Q: The target is an Lrp/AsnC family transcriptional regulator from Natronoarchaeum.

Target sequence: MRRIQTKRLFSRHPYDHYRMPPENLDELDRKILRALADDARNVTTEEIADQVGLASSTVAARINDLEEDGVVDGYAPMIDYRQAGFDPHMILFGTAIDDEFSVEDTLAVDGVTCVRRLATDEENVLIELVAASQEEIERRLDALDEQGLEITRTEVLREEAAQPLGGFGDDPE

Starting minibinder: SKLDVESMTEAEKRTMATSLSVRLRLAQRRLREAQAKGDSAETRARQRHVRGLIADFQSLLRQL

Co-folded model of the target and the binder:
């Protein structure tokens, strides 16, 4: 029995205007994505293949295609940062100051777990940051200020919940 | 924006105090830069921002 291998999630530029959208996902692709969303760590290609009535090699090839096409952008654990020893977990808002602001460079700043660019003129950068001390918070905010953005609001994240597909991949009937 | 300090834990208060302190220092630097450029509209906007940060910090301190 073969486990699906885990790949580390890599950032992509959220405004890649030259990337063509992937073709529409078919029903098999949707069922594969649902199975991965439910339990990517433990689900096997054989289990998925049984569910969809196909050979395991066919399912493995389709998973590889989804990864190569960038539909599956990576695999990562969902982390409770407080249990991992990071307190606080913060949400920051900023305004990009110049054309040289980079989502990827900002994501590389220590403690940054997420960067989003928003379609507005002000407070158009959203950043998630973890730290383990007040000194780390100070250094990381200073480093972020140097990324060509002005931090305008900081919030402590109390609680979050995430659902990868939210009904995507369910059969309509 | 208005802080809801009454609902904060001690750790949240400490984090908000640290972040407000850093933001205030950075905002004051940007105010000095606007004054040095002689941009009176920007200077007024940055003065309002600094006052808002001070008010948020005072609100936090009243609950400590």
């Amino acid at each position: 029995m073969r486990r699906i291998q885990t790949k580390r999630l890599f950032s992509r530029h959220p405004y890649d205007h030259y990337r063509m959208p992937p073709e529409n996902l078919d029903e098999l692709d949707r069922k594969i994505l649902r199975a991965l969303a439910d339990d990517a760590r433990n689900v096997t290609t054989e289990e998925i293949a049984d569910q969809v009535g196909l050979a395991s090699s066919t399912v493995a090839a389709r998973i590889n295609d989804l990864e190569e096409d960038g539909v599956v952008d990576g695999y990562a654990p969902m982390i409770d940062y407080r249990q991992a020893g990071f307190d606080p977990h913060m949400i920051l808002f900023g305004t990009a100051i110049d054309d040289e602001f980079s989502v990827e460079d900002t994501l590389a700043v220590d403690g940054v777990t997420c960067v989003r660019r928003l379609a507005t003129d002000e407070e158009n950068v959203l950043i998630e940051l973890v730290a383990a001390s007040q000194e780390e918070i100070e250094r990381r905010l200073d480093a972020l200020d140097e990324q060509g953005l002005e931090i305008t609001r900081t919030e402590v994240l109390r609680e979050e919940a995430a659902q990868p597909l939210g009904g995507f991949g369910d059969d309509p009937e | 924006s208005k802080l809801d300090v009454e609902s904060m834990t001690e750790a949240e208060k400490r984090t908000m105090a640290t972040s407000l302190s850093v933001r205030l220092r950075l905002a004051q630097r940007r105010l000095r830069e606007a004054q040095a450029k002689g941009d009176s509209a920007e200077t007024r906007a940055r003065q309002r921002h600094v006052r808002g940060l001070i008010a948020d910090f005072q609100s936090l301190l009243r609950q400590l």

A: All structures and binding outcomes here are computed, with no measurements behind them.

Q: Is the binder's S7D, T15I variant worth synthesizing for tighter binding?

A: Likely yes: it is predicted to bind better and becomes the working design. In helix 1, I15 keeps threonine's contacts with target P88, M90, I137 and V156, a hydrophobic patch that plausibly prefers isoleucine. Loop residue 7 keeps its backbone hydrogen bond to target R158 but loses a second one. Neither substitution can take sole credit.

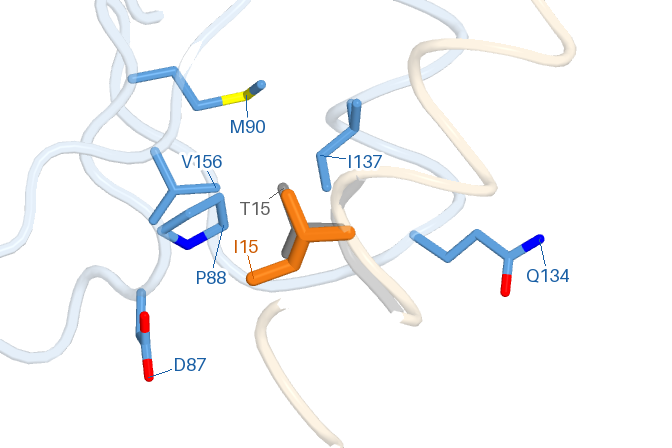
T15I near target P88, M90, I137 and V156, with the old side chain gray, the new orange and target residues blue. These views use one predicted model apiece and draw its polar contacts as dashes; a bond that most other predictions lack is treated as absent in the text.

Q: What is your best estimate for S19A with R30Y?

A: They weaken binding greatly, by this estimate. No reliable bound arrangement emerges. Both helix 1 substitutions remove polar groups: S19 hydrogen-bonds to target T154, and R30 forms a salt bridge with target D145. Either loss could matter.

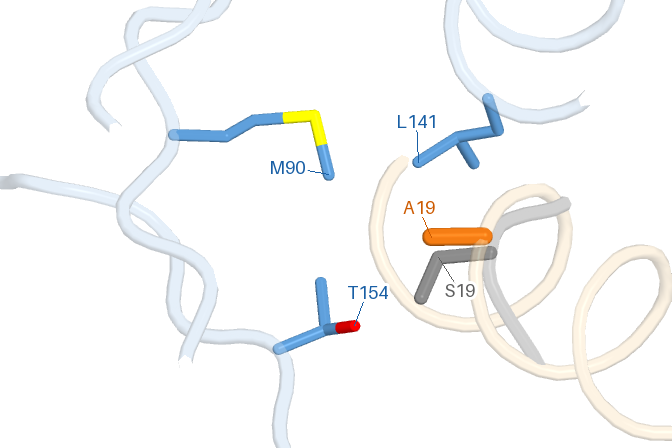
S19A near target M90, L141 and T154.

Q: If we make M16N and T18E, do we lose affinity?

A: Yes, predicted affinity falls sharply. In helix 1, N16 only grazes target V156, which methionine rests against, and E18 brings a negative charge beside target E138. Lost packing and repulsion may both contribute.

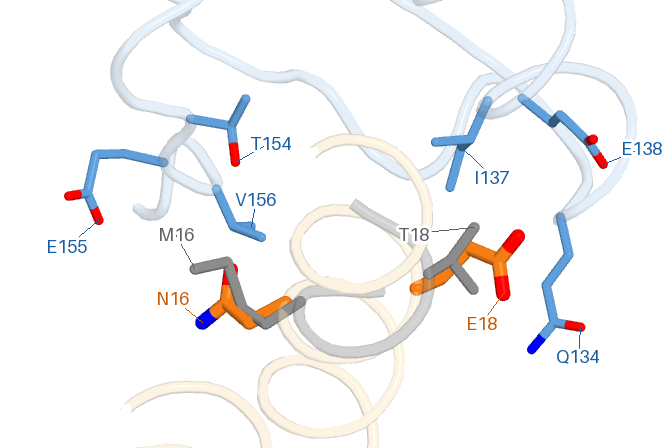
T18E and M16N near target Q134, E138 and V156.

Q: Do R23M and L26Q make the binder stickier?

A: Yes, stickier in the prediction, and both join the working design. In helix 1, M23 gives up arginine's hydrogen bonds but still lies along target I151, R153 and T154, without placing a positive charge by R153. Q26 keeps leucine's contact with target D145 and adds hydrogen bonds to D142 and the L141 backbone, which may suit this polar spot.

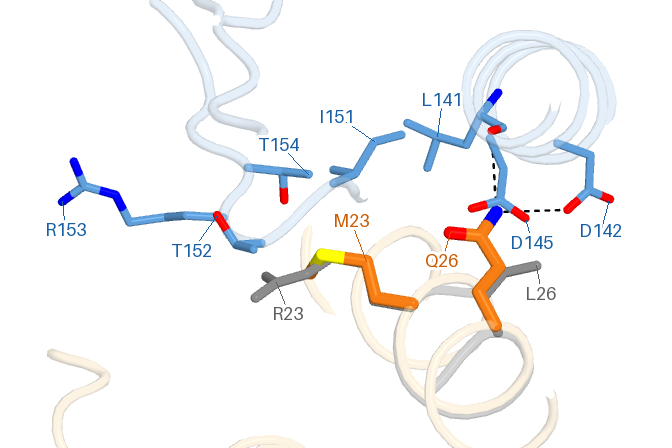
R23M and L26Q near target L141, D142, D145, R153 and T154.

Q: Determine whether binding rises after T18V and S19P.

A: No, computed binding falls. V18 touches the same target residues as threonine, while P19 loses the hydrogen bond to target T154. Proline may also distort helix 1, which would fit binder I15 slipping off target M90 and I137.

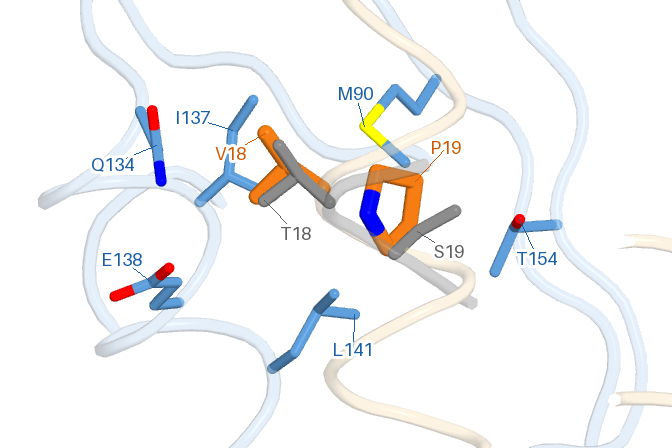
T18V and S19P near target M90, I137, E138 and T154.

Q: Is D7S with Q26I worth making?

A: No, it is predicted to bind far worse. Serine regains its extra hydrogen bond to target R158, but I26 only packs against target D145. Losing both of glutamine's hydrogen bonds is a plausible cause, though the reversion at 7 may contribute.

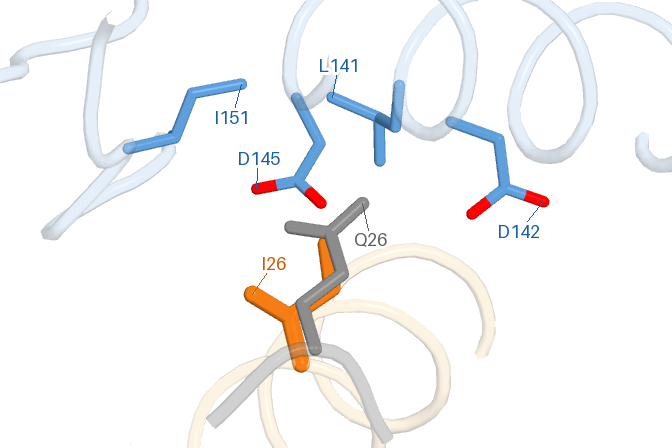
Q26I near target L141, D142 and D145.

Q: Would D7K with E12G strengthen, weaken or preserve binding?

A: Weaken it greatly, by this estimate. K7 loses the backbone hydrogen bond to target R158, and G12, in helix 1, loses the salt bridge to it. Replacing both acids, one with a positive residue, probably suits that arginine poorly.

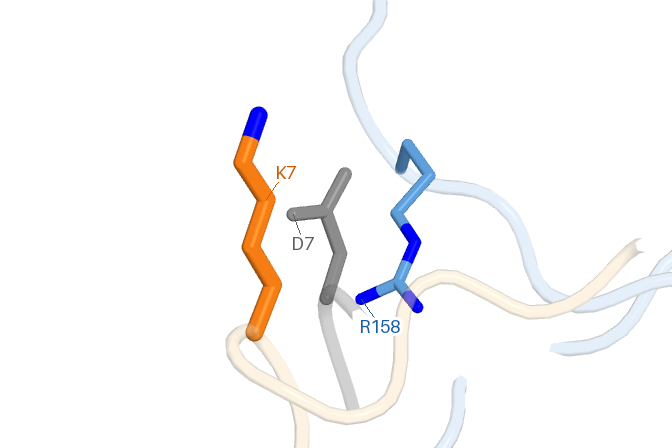
D7K near target R158, with the old binder overlaid on the new pose.

Q: Do M16S and V22I cost affinity?

A: Yes, a great deal in the model. Serine lacks methionine's reach to target T154 and scarcely meets V156. I22, in helix 1, still touches target E138 and L141, but binder Q26 loses its bond to the L141 backbone. Lost packing at 16 or crowding at 22 could be responsible.

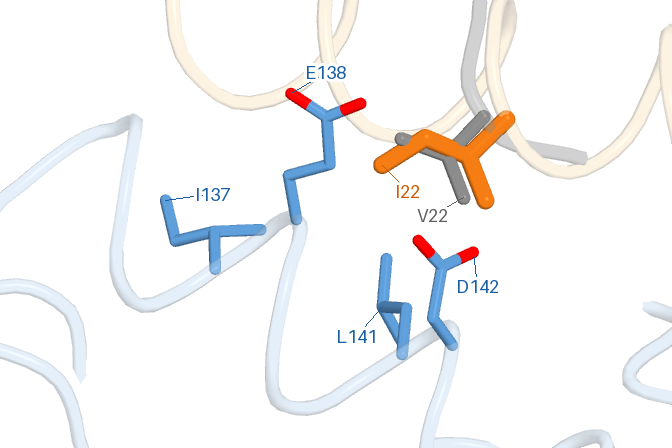
V22I near target E138 and L141.

Q: Is the binder stickier with E12Q and R29N?

A: No, it is predicted to be less sticky. Two helix 1 salt bridges disappear. Q12 touches target V156 instead of pairing with R158, and N29 no longer reaches target D145. Neutral amides cannot supply that charge pairing.

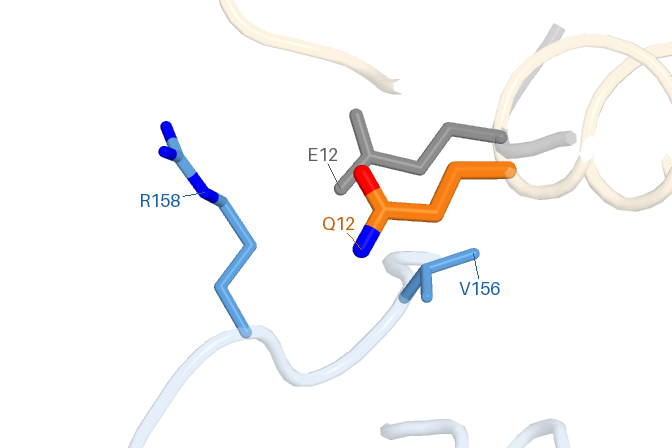
E12Q near target V156 and R158.

Q: Does binding rise after D39R?

A: Yes, computed binding rises, and R39 enters the working design. This loop position has no steady target contact before or after, so the cause is unclear. Elsewhere, binder L20, M23 and H49 gain contacts with target T154, T152 and E150 respectively, while S19 loses its hydrogen bond to T154. Extra positive charge might favor this acidic target from a distance.

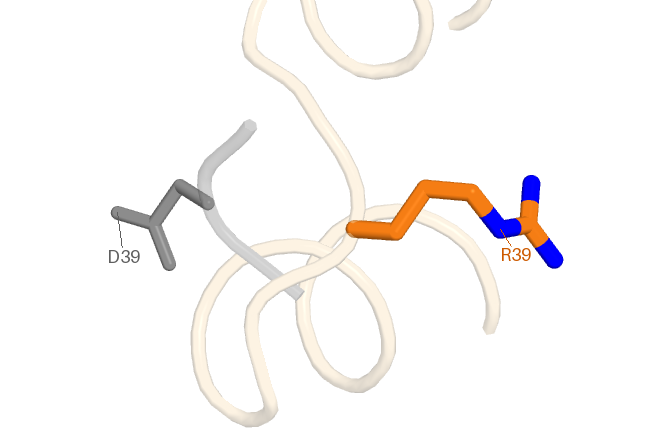
D39R, with the old binder overlaid on the new pose and no target residue close enough to draw.

Q: Is R14E with Q47E worth synthesizing?

A: Probably not; predicted binding looks unchanged. Position 14 in helix 1 just brushes target Q134 either way, and 47 in helix 2 makes no lasting contact. Added negative charge is tolerated here, so overall charge alone is a poor explanation for D39R.

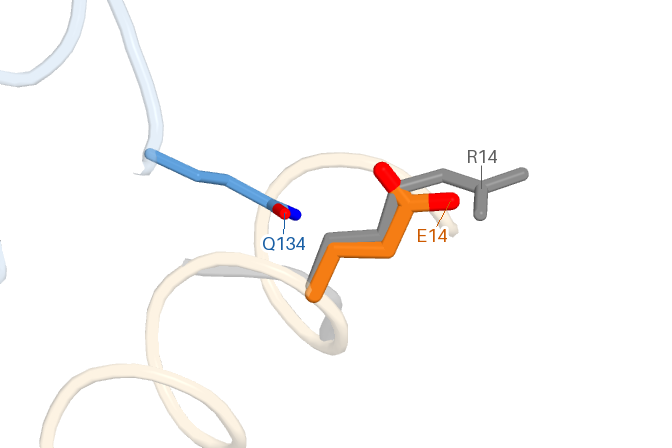
R14E near target Q134.

Q: What is your estimate for S19A alone?

A: It preserves binding, by this estimate. S19 now merely rests on target T154, and alanine lightly touches that residue plus M90, I137 and L141. The hydroxyl seems dispensable here, casting suspicion on R30Y in the second round, although the working design has since changed.

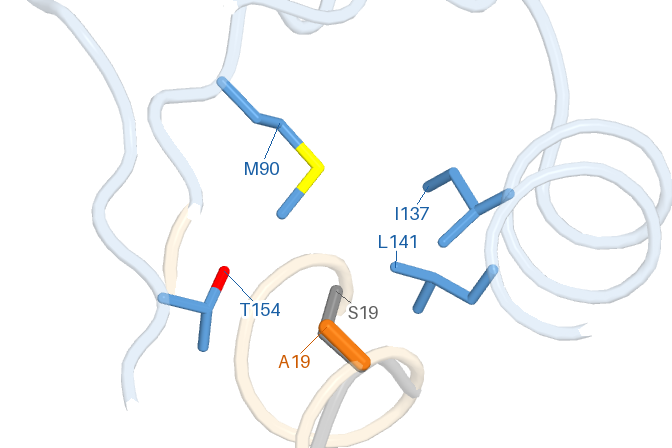
S19A near target M90, I137, L141 and T154.

Q: If we make V22G and R30N, do we lose affinity?

A: Yes, modelled affinity drops steeply. Glycine abandons valine's packing on target E138 and L141 and may loosen the helix. N30 hardly reaches target E150 and loses arginine's salt bridge to D145 and hydrogen bond to the L149 backbone. Their shares of the loss cannot be separated.

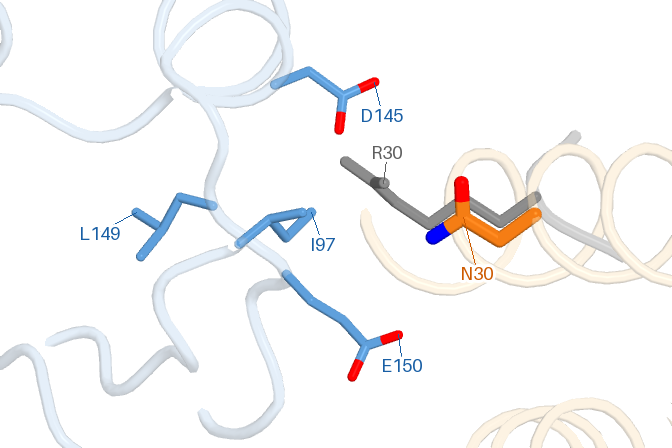
R30N near target D145, L149 and E150.

Q: Do I15N and L20A make it stickier?

A: No, less sticky in the prediction. N15 gains hydrogen bonds to target D87 and Q134 but leaves M90 and V156, while A20, in helix 1, loses leucine's contact with target T154. The new bonds apparently do not repay the lost hydrophobic packing.

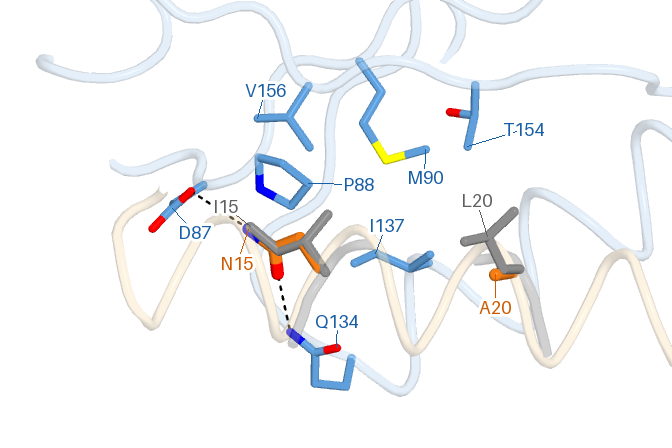
I15N and L20A near target D87, M90, Q134, T154 and V156.

Q: Determine whether binding rises after E12T and R30Y.

A: No, predicted binding falls sharply. The complex cannot be modelled with confidence. The substitutions remove the charges that pair with target R158 and D145. Both R30Y variants lack a dependable pose, suggesting that tyrosine fits badly, though it never appears alone.

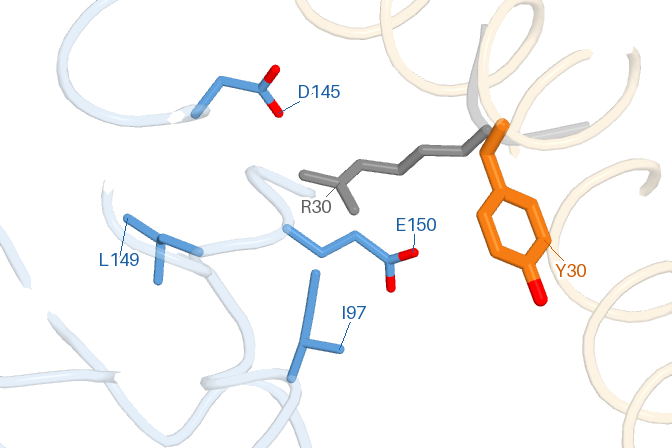
R30Y near target D145, L149 and E150, with the variant overlaid on the earlier pose.

Q: Is R29S with R46K worth making?

A: Probably not; computed binding is about level. S29 loses the salt bridge to target D145, and K46, in helix 2, loses the one to target E150. Both seem expendable, perhaps because binder R30 still engages those acids. That points toward E12Q as the costlier partner of R29N earlier.

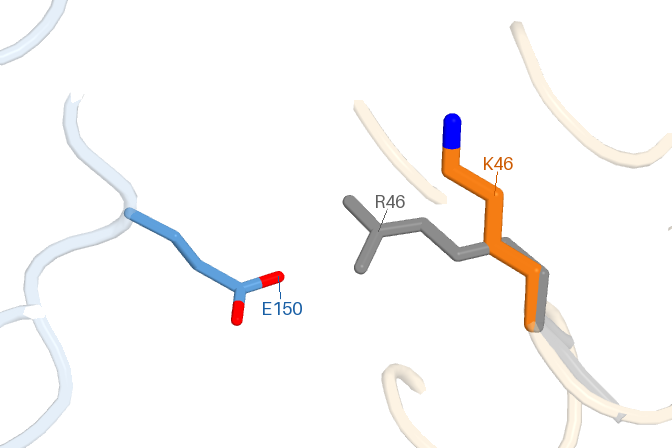
R46K near target E150.

Q: Does Q26K strengthen, weaken or preserve binding?

A: It weakens binding greatly, by this estimate. Lysine forms salt bridges with target D142 and D145 but loses glutamine's hydrogen bonds to D142 and the L141 backbone. This single substitution suggests that the amide's fit matters more here than opposite charge.

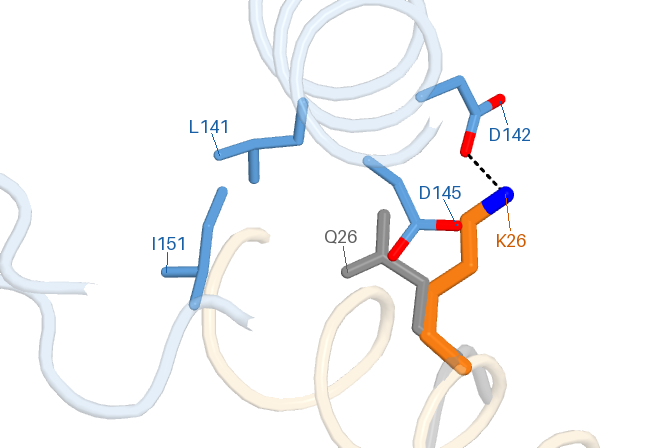
Q26K near target L141, D142 and D145.

Q: Do we lose affinity with R14K and I15V?

A: No, predicted affinity is kept, and the working design stays as it is. K14 settles against target Q134, which arginine only brushes. V15 retains isoleucine's contacts with target P88, M90, I137 and V156, so a smaller hydrophobic side chain seems sufficient.

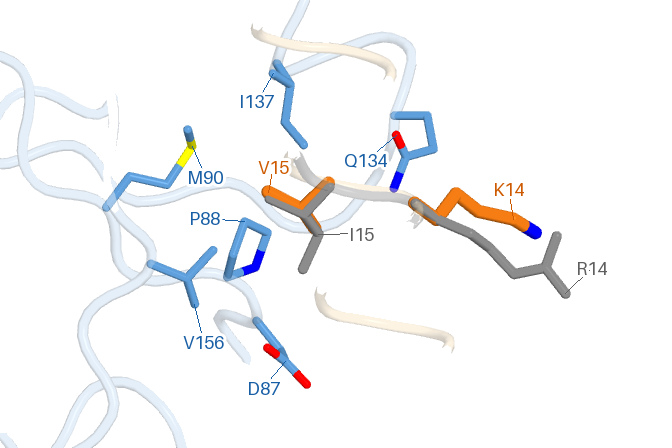
I15V and R14K near target P88, M90, Q134, I137 and V156.

Q: Which design comes out best?

A: The one carrying S7D, T15I, R23M, L26Q and D39R, predicted to bind far better than the start, with a confidently modelled interface.

Its sequence: SKLDVEDMTEAEKRIMATSLSVMLRQAQRRLREAQAKGRSAETRARQRHVRGLIADFQSLLRQL

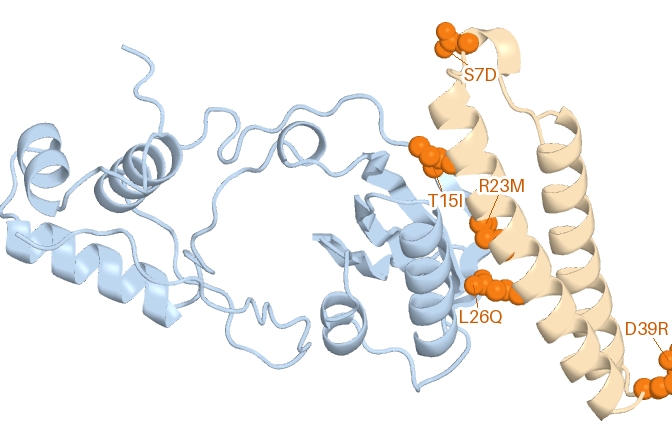
The final complex, with the target pale blue, the binder pale orange and the side chains that differ from the start as orange spheres.

Q: What does this target want from a binder?

A: The predictions favor an interface carried by helix 1, with isoleucine or valine at 15 for the target's hydrophobic patch, and M16, L20 and M23 along the target strand from I151 to V156. Binder V22 rests on target L141, and position 19 accepts serine or alanine.

Among polar contacts, they favor binder D7 and E12 beside target R158, binder Q26 bonding to target L141 and D142, and binder R30 reaching target D145 and L149. R39 helps for unclear reasons, while 14, 29, 46 and 47 look tolerant.

They argue against lysine at 26 and, less firmly because the substitutions come in pairs, against removing the charge at 12 or 30, short polar residues at 15 or 16, an acid at 18, proline at 19, glycine at 22 and isoleucine at 26.